Side-chain replacements in a minibinder modelled against a DUF4326 domain-containing protein

The starting design was a helical minibinder of 64 residues that laid its first and third helices across a largely loop-built surface of a DUF4326 domain-containing protein from Actinomycetes. All structures and outcomes here reflect a prediction model's view of the interface, and none was measured in a laboratory.

Target sequence: MPERIQRKRTAGWRKPEGAIYVGRPTKWGSPFVVGALADRRYMGLVEQIVIEDRAHSVRLYRDWLANPATCFMTGFYAIHPRLLDLSELAGHDLACWCPLDQPCHADVLLEIANA

Starting binder sequence: QTIVEKQFDLYELVKKKGSKKEARRIANELEAEAEKKKKSDGDLYNFVKHWISEARIRIENILQ

A model of the two together, with the target as the first chain:
Amino acid sequence: MPERIQRKRTAGWRKPEGAIYVGRPTKWGSPFVVGALADRRYMGLVEQIVIEDRAHSVRLYRDWLANPATCFMTGFYAIHPRLLDLSELAGHDLACWCPLDQPCHADVLLEIANA
Amino acid sequence: QTIVEKQFDLYELVKKKGSKKEARRIANELEAEAEKKKKSDGDLYNFVKHWISEARIRIENILQ
């Protein structure tokens, strides 16, 4: 069963073979940085919102992957979801820096890629 | 994926404060790739076109 792995800076830590790093600066990295602004399109209006915390960032990432036409991102790092093939992640553990007891965009990727 | 590859090439150039001339060239190539999608995927085309606009601002203001 694929799981999220926390990447660490400690001496001796190595990414397990077969795991995929999904943090920035990979195409899997979330463009929704806590403390930054995001543009959200809703009912013909564009609303600029502040990304408040990890849970909020993860919800924006999930919504954007599910329907990019209703969530518009103006950041320089954003990769349009249609350019991503999430089947590449199926069956792989996913590594990122986020602590395992905190929300992470990798949780969204695990869910969608293995559904 | 050619678009994603060029986006990363340009992102890395801006991050490392590389050549403005090279960054402009990649941005021009990316525009050409986006045009190929205009008729088949208008949402993707508009997204990439907007992304390029954001990138050009950074190219002109950050790079030398």
């Amino acid at each position: 069963m694929p799981e999220r792995i926390q990447r660490k800076r400690t001496a001796g830590w190595r990414k397990p073979e077969g795991a995929i790093y999904v943090g920035r600066p990979t195409k899997w990295g979330s463009p929704f940085v806590v403390g930054a602004l995001a543009d959200r399109r809703y009912m013909g209006l564009v609303e600029q919102i502040v990304i408040e915390d990890r849970a909020h960032s993860v919800r924006l990432y999930r919504d954007w992957l599910a329907n990019p036409a209703t969530c518009f991102m103006t950041g320089f790092y954003a990769i349009h979801p249609r350019l991503l093939d999430l089947s590449e992640l199926a069956g792989h553990d996913l590594a990122c820096w986020c602590p395992l007891d905190q929300p992470c965009h990798a949780d969204v990727l695990l869910e969608i890629a293995n559904a | 994926q050619t678009i994603v590859e060029k986006q990363f090439d340009l992102y890395e150039l801006v991050k490392k404060k590389g050549s403005k001339k090279e960054a402009r060239r990649i941005a021009n190539e990316l525009e050409a790739e986006a045009e190929k999608k205009k008729k088949s995927d208008g949402d993707l085309y508009n997204f990439v076109k907007h992304w390029i606009s954001e990138a050009r601002i950074r190219i002109e203001n950050i790079l030398q």

On binder helix 1, Ile3 and Val4 rested on target Leu83, Gln7 hydrogen-bonded to the backbone of target Ala78, and Phe8 covered the target loop from Pro25 to Lys27. Binder Tyr11, Val14, Trp51, Ala55 and Arg58 surrounded target Phe76. On helix 3, Leu44 and Phe47 met target His80, while Asp41 in the preceding loop formed a salt bridge with target Arg82. Each mutant was made from and compared with the current lead, initially this design.

The mutant F8S+H50W+E54Y was predicted to bind more weakly. Serine removed the ring that had lain against target Pro25, Thr26, Lys27, Tyr77 and Ile79, while the other replacements enlarged residues that had only grazed target Thr74. The mutant could not be placed reliably, so lost packing and added bulk were both possible causes.

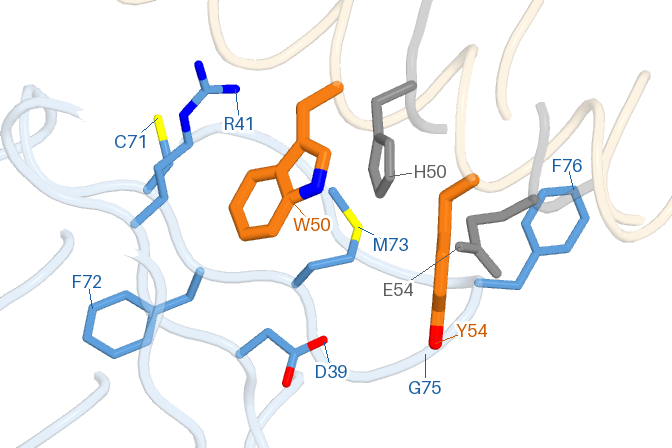
H50W and E54Y are shown near target Cys71, Phe72, Met73 and Phe76, with old side chains in gray, new ones in orange and target residues in blue. In every panel, a dashed line is a polar contact in that particular model; the description keeps to bonds found in a majority of the models.

With D41P+F47P+E54R, predicted binding was far weaker. Binder Asp41 had paired with target Arg82, and Phe47 had sat against target Trp64, Ala78, Ile79 and His80. No dependable binding mode emerged, but proline supplies neither a charge nor an aromatic face, and within helix 3 it may also have disrupted backbone hydrogen bonding.

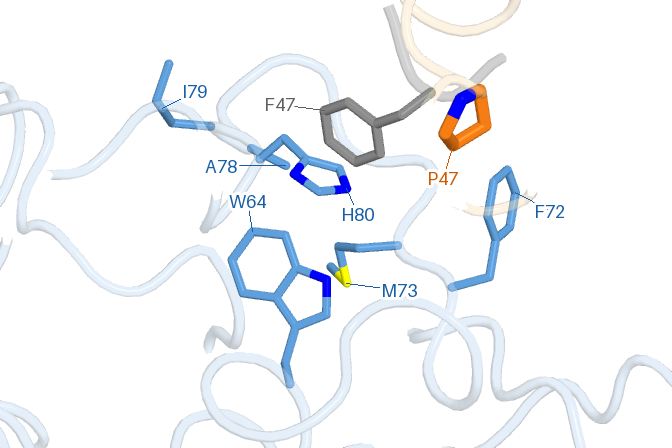
F47P is shown among target Trp64, Ala78, Ile79 and His80, with the mutant superimposed on the earlier design's pose.

D43Q+E54H+R58V underperformed in silico. The replacements removed an acid near target Arg82, altered a marginal contact with target Thr74, and shortened a side chain that had leaned on target Phe76. Valine also suits a helix less well than arginine. With the mutant's position uncertain, these effects could not be separated.

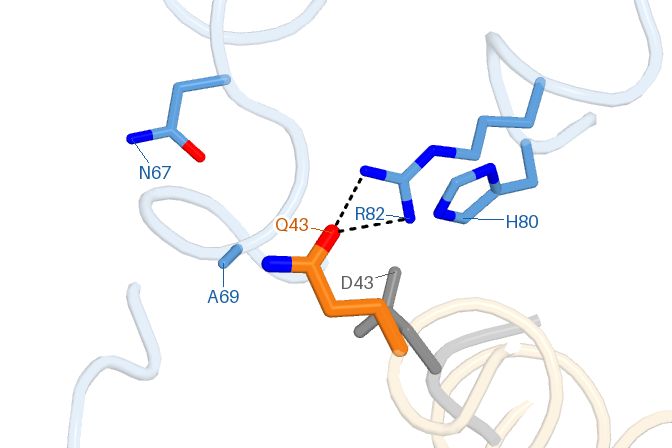
D43Q is shown beside target Asn67, Ala69, His80 and Arg82.

F8I+Y11M was predicted to bind much more tightly and became the current lead. Binder Ile8 covered less than phenylalanine had, keeping target Thr26 and Lys27. Met11 retained the tyrosine's contacts with target Phe76 and Tyr77 and took over Pro25 and Ile79. Binder Lys15 also reached target Pro25, while Asp41 stopped packing against target Arg82. A smaller side chain and a flexible neighbour may have let helix 1 settle more comfortably on these loops, although neither replacement was tested alone.

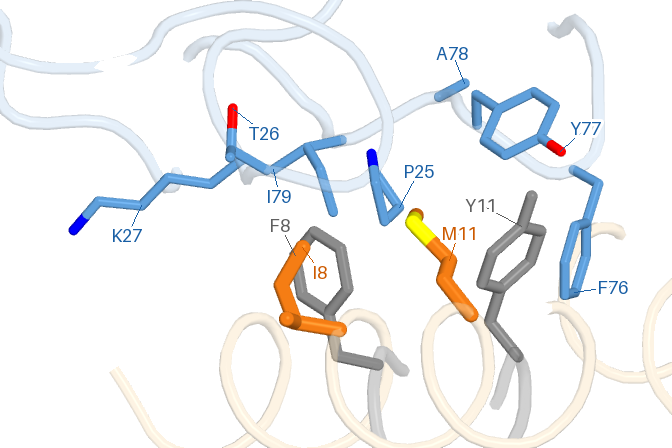
F8I and Y11M are shown against target Pro25, Thr26, Lys27, Phe76, Tyr77 and Ile79.

The modelled interface deteriorated with M11Y+W51F. Binder Tyr11 gave up the methionine's reach to target Pro25 and Ile79, and binder Glu12 replaced Lys15 against that proline. Phe51 still touched target Phe76 but, lacking the indole NH of tryptophan, lost the hydrogen bond to its backbone. Either replacement could have contributed.

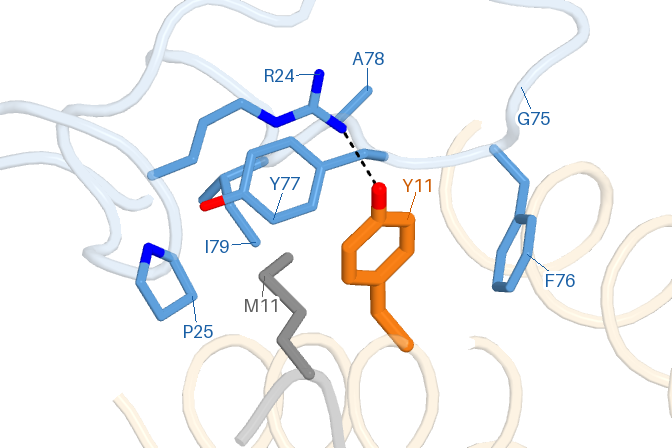
M11Y is shown with target Arg24, Pro25, Phe76, Tyr77 and Ile79.

F47Y+W51D was predicted to bind far worse. In the current lead, Phe47 lay against target Trp64, Met73, Ala78, Ile79 and His80, and Trp51 both covered target Phe76 and bonded to its backbone. The mutant had no trustworthy placement, plausibly because a hydroxyl and a charge are costly to bury on such a nonpolar surface.

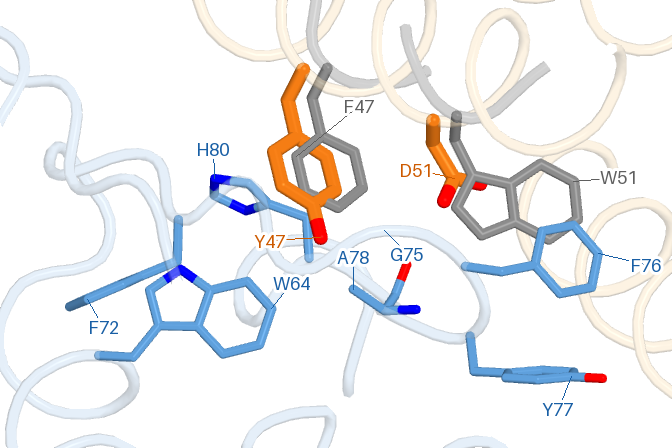
F47Y and W51D are shown near target Trp64, Phe76, Ala78 and His80.

For I3A+F47H, predicted binding was much weaker. Binder Ala3 no longer held target Leu83, and His47 kept only target Ala78 and His80. The Gln7 hydrogen bond and the contact of Met11 with target Ile79 also disappeared. New contacts from binder Leu10 and Glu54 to target Phe76, and from Glu12 to target Pro25, apparently could not offset the lost hydrophobic packing.

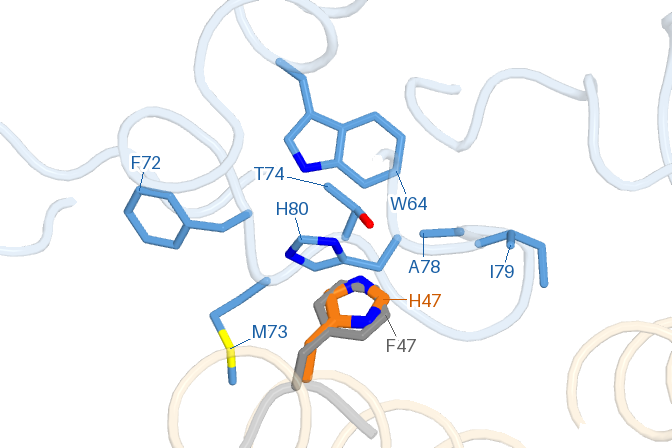
F47H is shown among target Trp64, Met73, Ala78, Ile79 and His80.

L10F+L44F+E54D underperformed badly in silico. Binder Leu44 had fitted against target His80 and Leu83, whereas Leu10 and Glu54 had merely brushed the area around target Phe76. A rigid ring may have been too large at position 44, and aspartate is a poor helix former, but there was no reliable complex in which to check either idea.

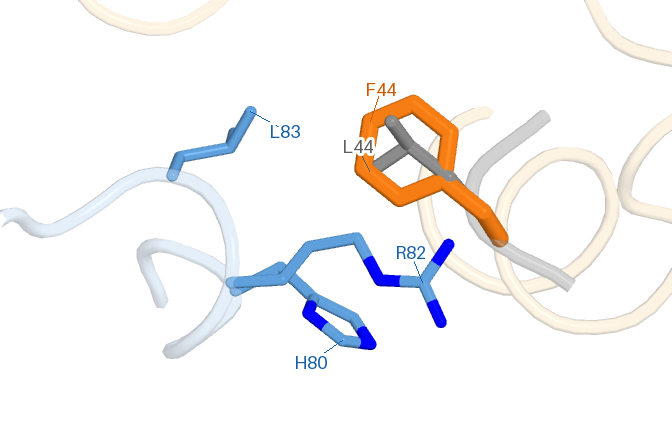
L44F is shown beside target His80, Arg82 and Leu83.

The combination I3V+V14I+A55F was predicted to bind far more weakly. It shortened the side chain on target Leu83 and enlarged two that already touched target Phe76. The binding mode was unresolved, though crowding around that ring, particularly from exchanging alanine for phenylalanine, was a reasonable suspicion.

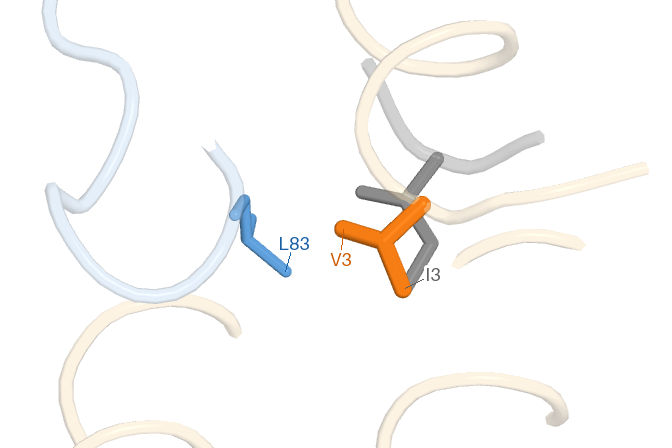
I3V is shown next to target Leu83.

With F47Y+E54H, the modelled interface deteriorated sharply. Binder Tyr47 formed hydrogen bonds to the backbone of target Ala78 and His80 but left Trp64 and Met73, and His54 settled on target Thr74 and Gly75. Meanwhile, binder Ile3 lost target Leu83, Val4 lost target Ile79, and Gln7 lost its backbone hydrogen bond. The new interactions seemed to come at the expense of the seating of helix 1.

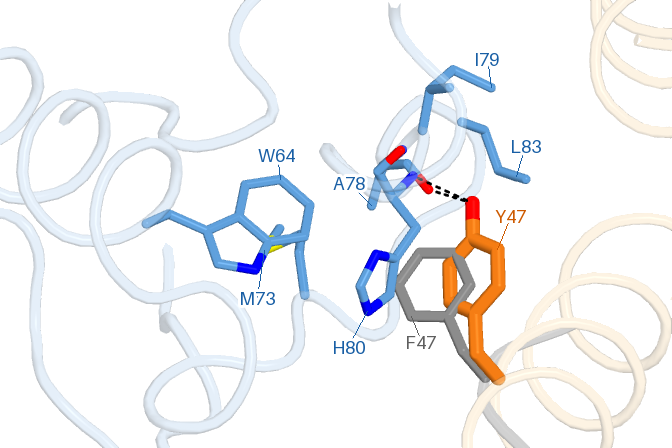
F47Y is shown with target Trp64, Met73, Ala78, Ile79 and His80.

M11Y+D43E+V48L outperformed the current lead in silico, and all three replacements were carried forward. Where Asp43 had scarcely reached target Arg82, the longer Glu43 made a salt bridge with it and also packed against and hydrogen-bonded to target His80. Binder Leu48 lightly touched target Leu83, Trp51 gained a hydrogen bond to the backbone of target Ala78, and Glu12 took the place of Lys15 on target Pro25. Tyr11 again covered less than methionine, so the glutamate's reach was an attractive, though unisolated, explanation.

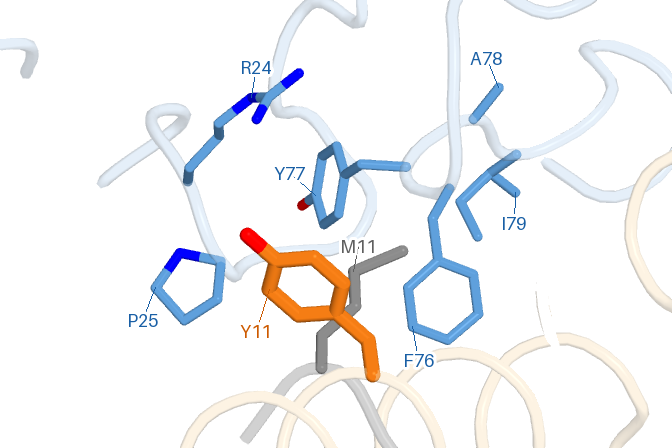
M11Y is shown near target Arg24, Pro25, Phe76, Tyr77 and Ala78.

Predicted binding was far weaker for I3A+E43D. Binder Asp43 kept the salt bridge to target Arg82 but lost His80, and Ala3 fell short of target Leu83. Added contacts of Ile8 with target Tyr77 and of Phe47 with target Met73 did not compensate. Side-chain length appeared to matter at one or both of the shortened positions.

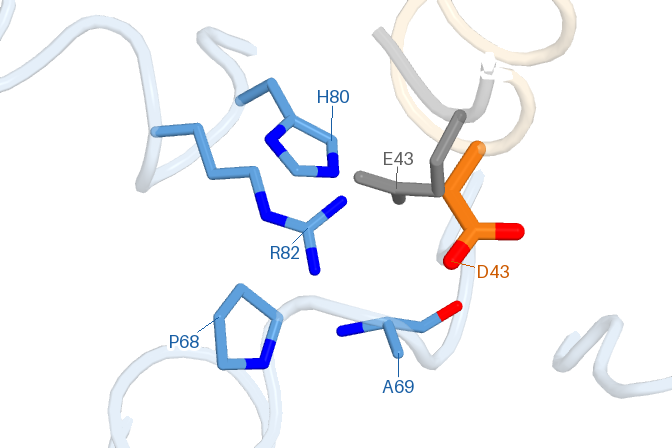
E43D is shown beside target Pro68, Ala69, His80 and Arg82.

Q7N+L10I+E54H was predicted to bind worse. Binder Asn7 preserved the hydrogen bond to target Ala78 and the packing on Ile79, and Ile10 stayed as marginal as leucine. The visible losses were on helix 3, where positions 50 and 54 no longer lay against target Met73 and Trp51 lost its bond to target Ala78. These may explain the result, but could not be traced to a single replacement.

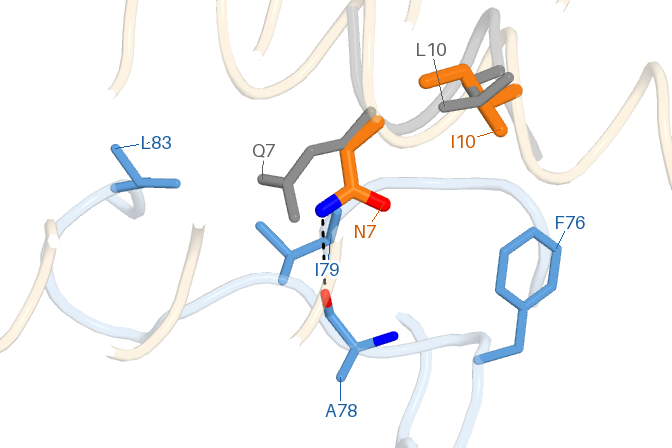
Q7N and L10I are shown with target Phe76, Ala78, Ile79 and Leu83.

The pair I8W+W51V underperformed by a wide margin in silico. Binder Ile8 had skimmed the target loops around Pro25 and Tyr77, where tryptophan may have been too bulky. Valine could hardly reproduce the packing of Trp51 on target Met73 and Phe76, and its side chain cannot donate a hydrogen bond. Both readings were tentative because the mutant found no well-defined position.

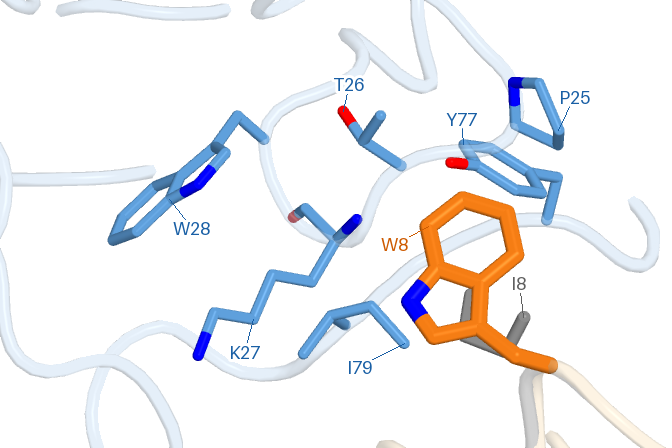
I8W is shown near target Pro25, Thr26, Lys27, Trp28 and Tyr77, with the mutant overlaid on the earlier design's pose.

L10M+F47N+A55M made the modelled interface deteriorate greatly. Binder Asn47 retained only target His80, abandoning Trp64, Ala78 and Ile79. Met55 touched target Phe76 as alanine had, and Met10 made no lasting contact. Exchanging the aromatic ring at position 47 for a small polar group was therefore the likeliest cause.

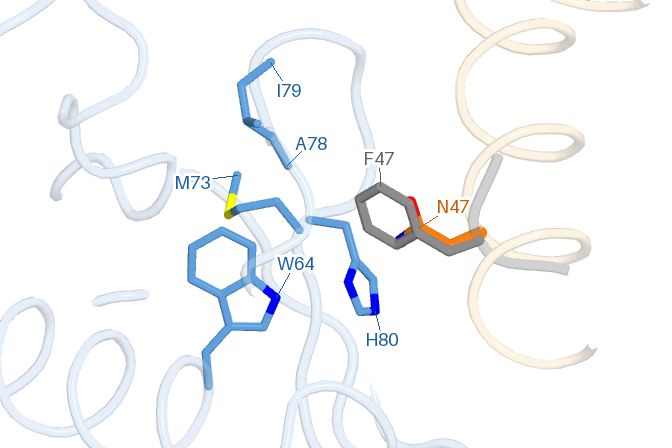
F47N is shown among target Trp64, Met73, Ala78, Ile79 and His80.

With V4P+E12N, predicted binding was stronger, and this mutant became the current lead. Binder Pro4 met the same target residues as valine, namely Lys27, Ile79 and Leu83. Asn12 drew back from target Pro25, while Ile8 now packed on both that proline and target Tyr77. Proline is often tolerated in the first turn of a helix and may have steadied the start of helix 1, although the shorter residue at position 12 could also have allowed a closer approach.

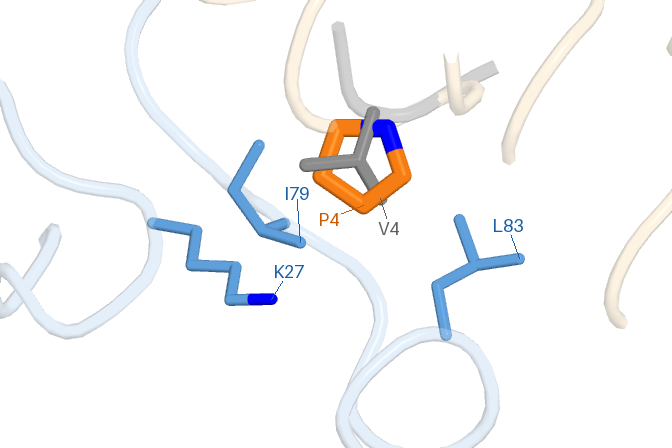
V4P is shown against target Lys27, Ile79 and Leu83.

P4I+L44S was predicted to bind much more weakly. Binder Ile4 kept the proline's partners, but Ser44 only grazed target His80, Arg82 and Leu83. Binder Ile3 also lost target Leu83, and Ile8 lost its packing on target Pro25 and Tyr77. Removing the leucine probably loosened the hydrophobic cluster around target Leu83, with a possible further cost from losing the proline.

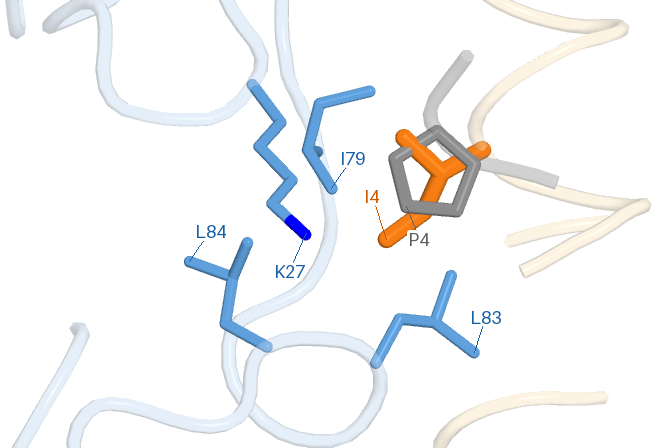
P4I is shown with target Lys27, Ile79, Leu83 and Leu84.

I26V+E43D+F47H underperformed in silico. Position 26, on binder helix 2, had no stable target contact in either form. Asp43 lost the glutamate's salt bridge to target Arg82 and its hydrogen bond, which in the current lead went to the backbone of target Ala69. His47 traded target Trp64 and Ala78 for Cys71 and Met73, and binder Gln7 lost its hydrogen bond. These losses presumably outweighed a new contact between binder Asp41 and target Arg82.

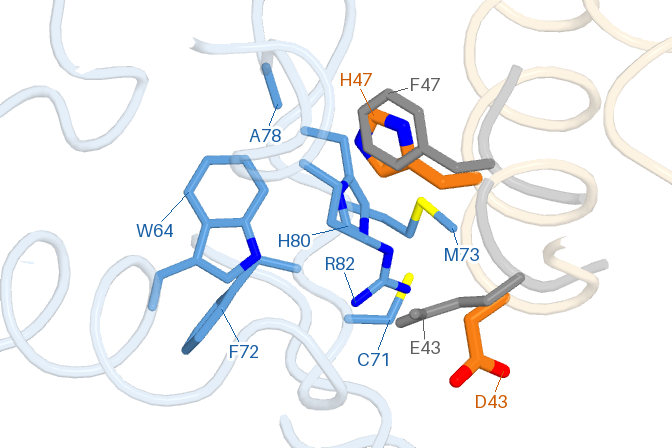
F47H and E43D are shown near target Trp64, Cys71, Met73, His80 and Arg82.

The best design overall carried V4P+F8I+E12N+D43E+V48L relative to the start, with position 11 back at tyrosine. It was predicted to bind far better than the starting design, and its interface was modelled with confidence.

Final binder sequence: QTIPEKQIDLYNLVKKKGSKKEARRIANELEAEAEKKKKSDGELYNFLKHWISEARIRIENILQ

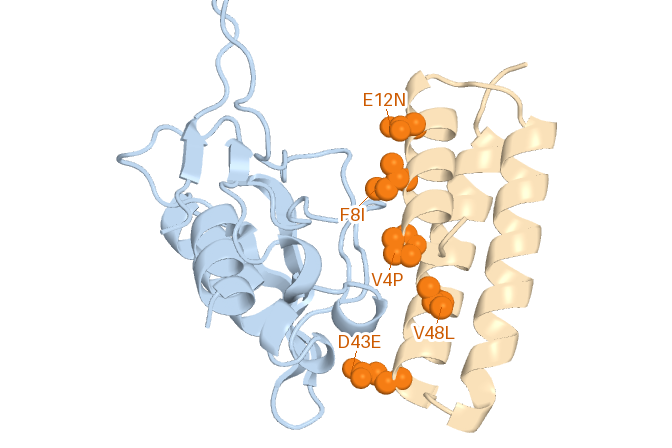
The whole final complex is shown with the target in pale blue, the binder in pale orange and the side chains that differ from the start as orange spheres.

The predictions favored a binder that covered the target's exposed hydrophobic residues with closely fitted side chains. Binder position 47 did best as phenylalanine, against target Trp64, Ala78 and His80, and every mutant with tyrosine, histidine, asparagine or proline there fell behind. Position 51 did best as tryptophan, enclosing target Phe76 together with Val14, a small Ala55, Arg58 and position 11, where both tyrosine and methionine appeared in leads. Target Leu83 was best served by binder Ile3, Pro4 and Leu44, and the target's Pro25 loop by a medium-sized nonpolar residue such as isoleucine at position 8. The favored polar contacts were Gln7 to the backbone of target Ala78 and a glutamate at position 43, long enough to pair with target Arg82 while hydrogen-bonding nearby.

Because replacements were always made in groups, these preferences remain inferences. On that basis, the predictions argued against shortening positions 3 and 43, putting small or polar residues at 44, 47 or 51, adding bulky rings at 8, 44 or 55, placing proline within helix 3, and gaining a hydrogen bond at the price of established packing.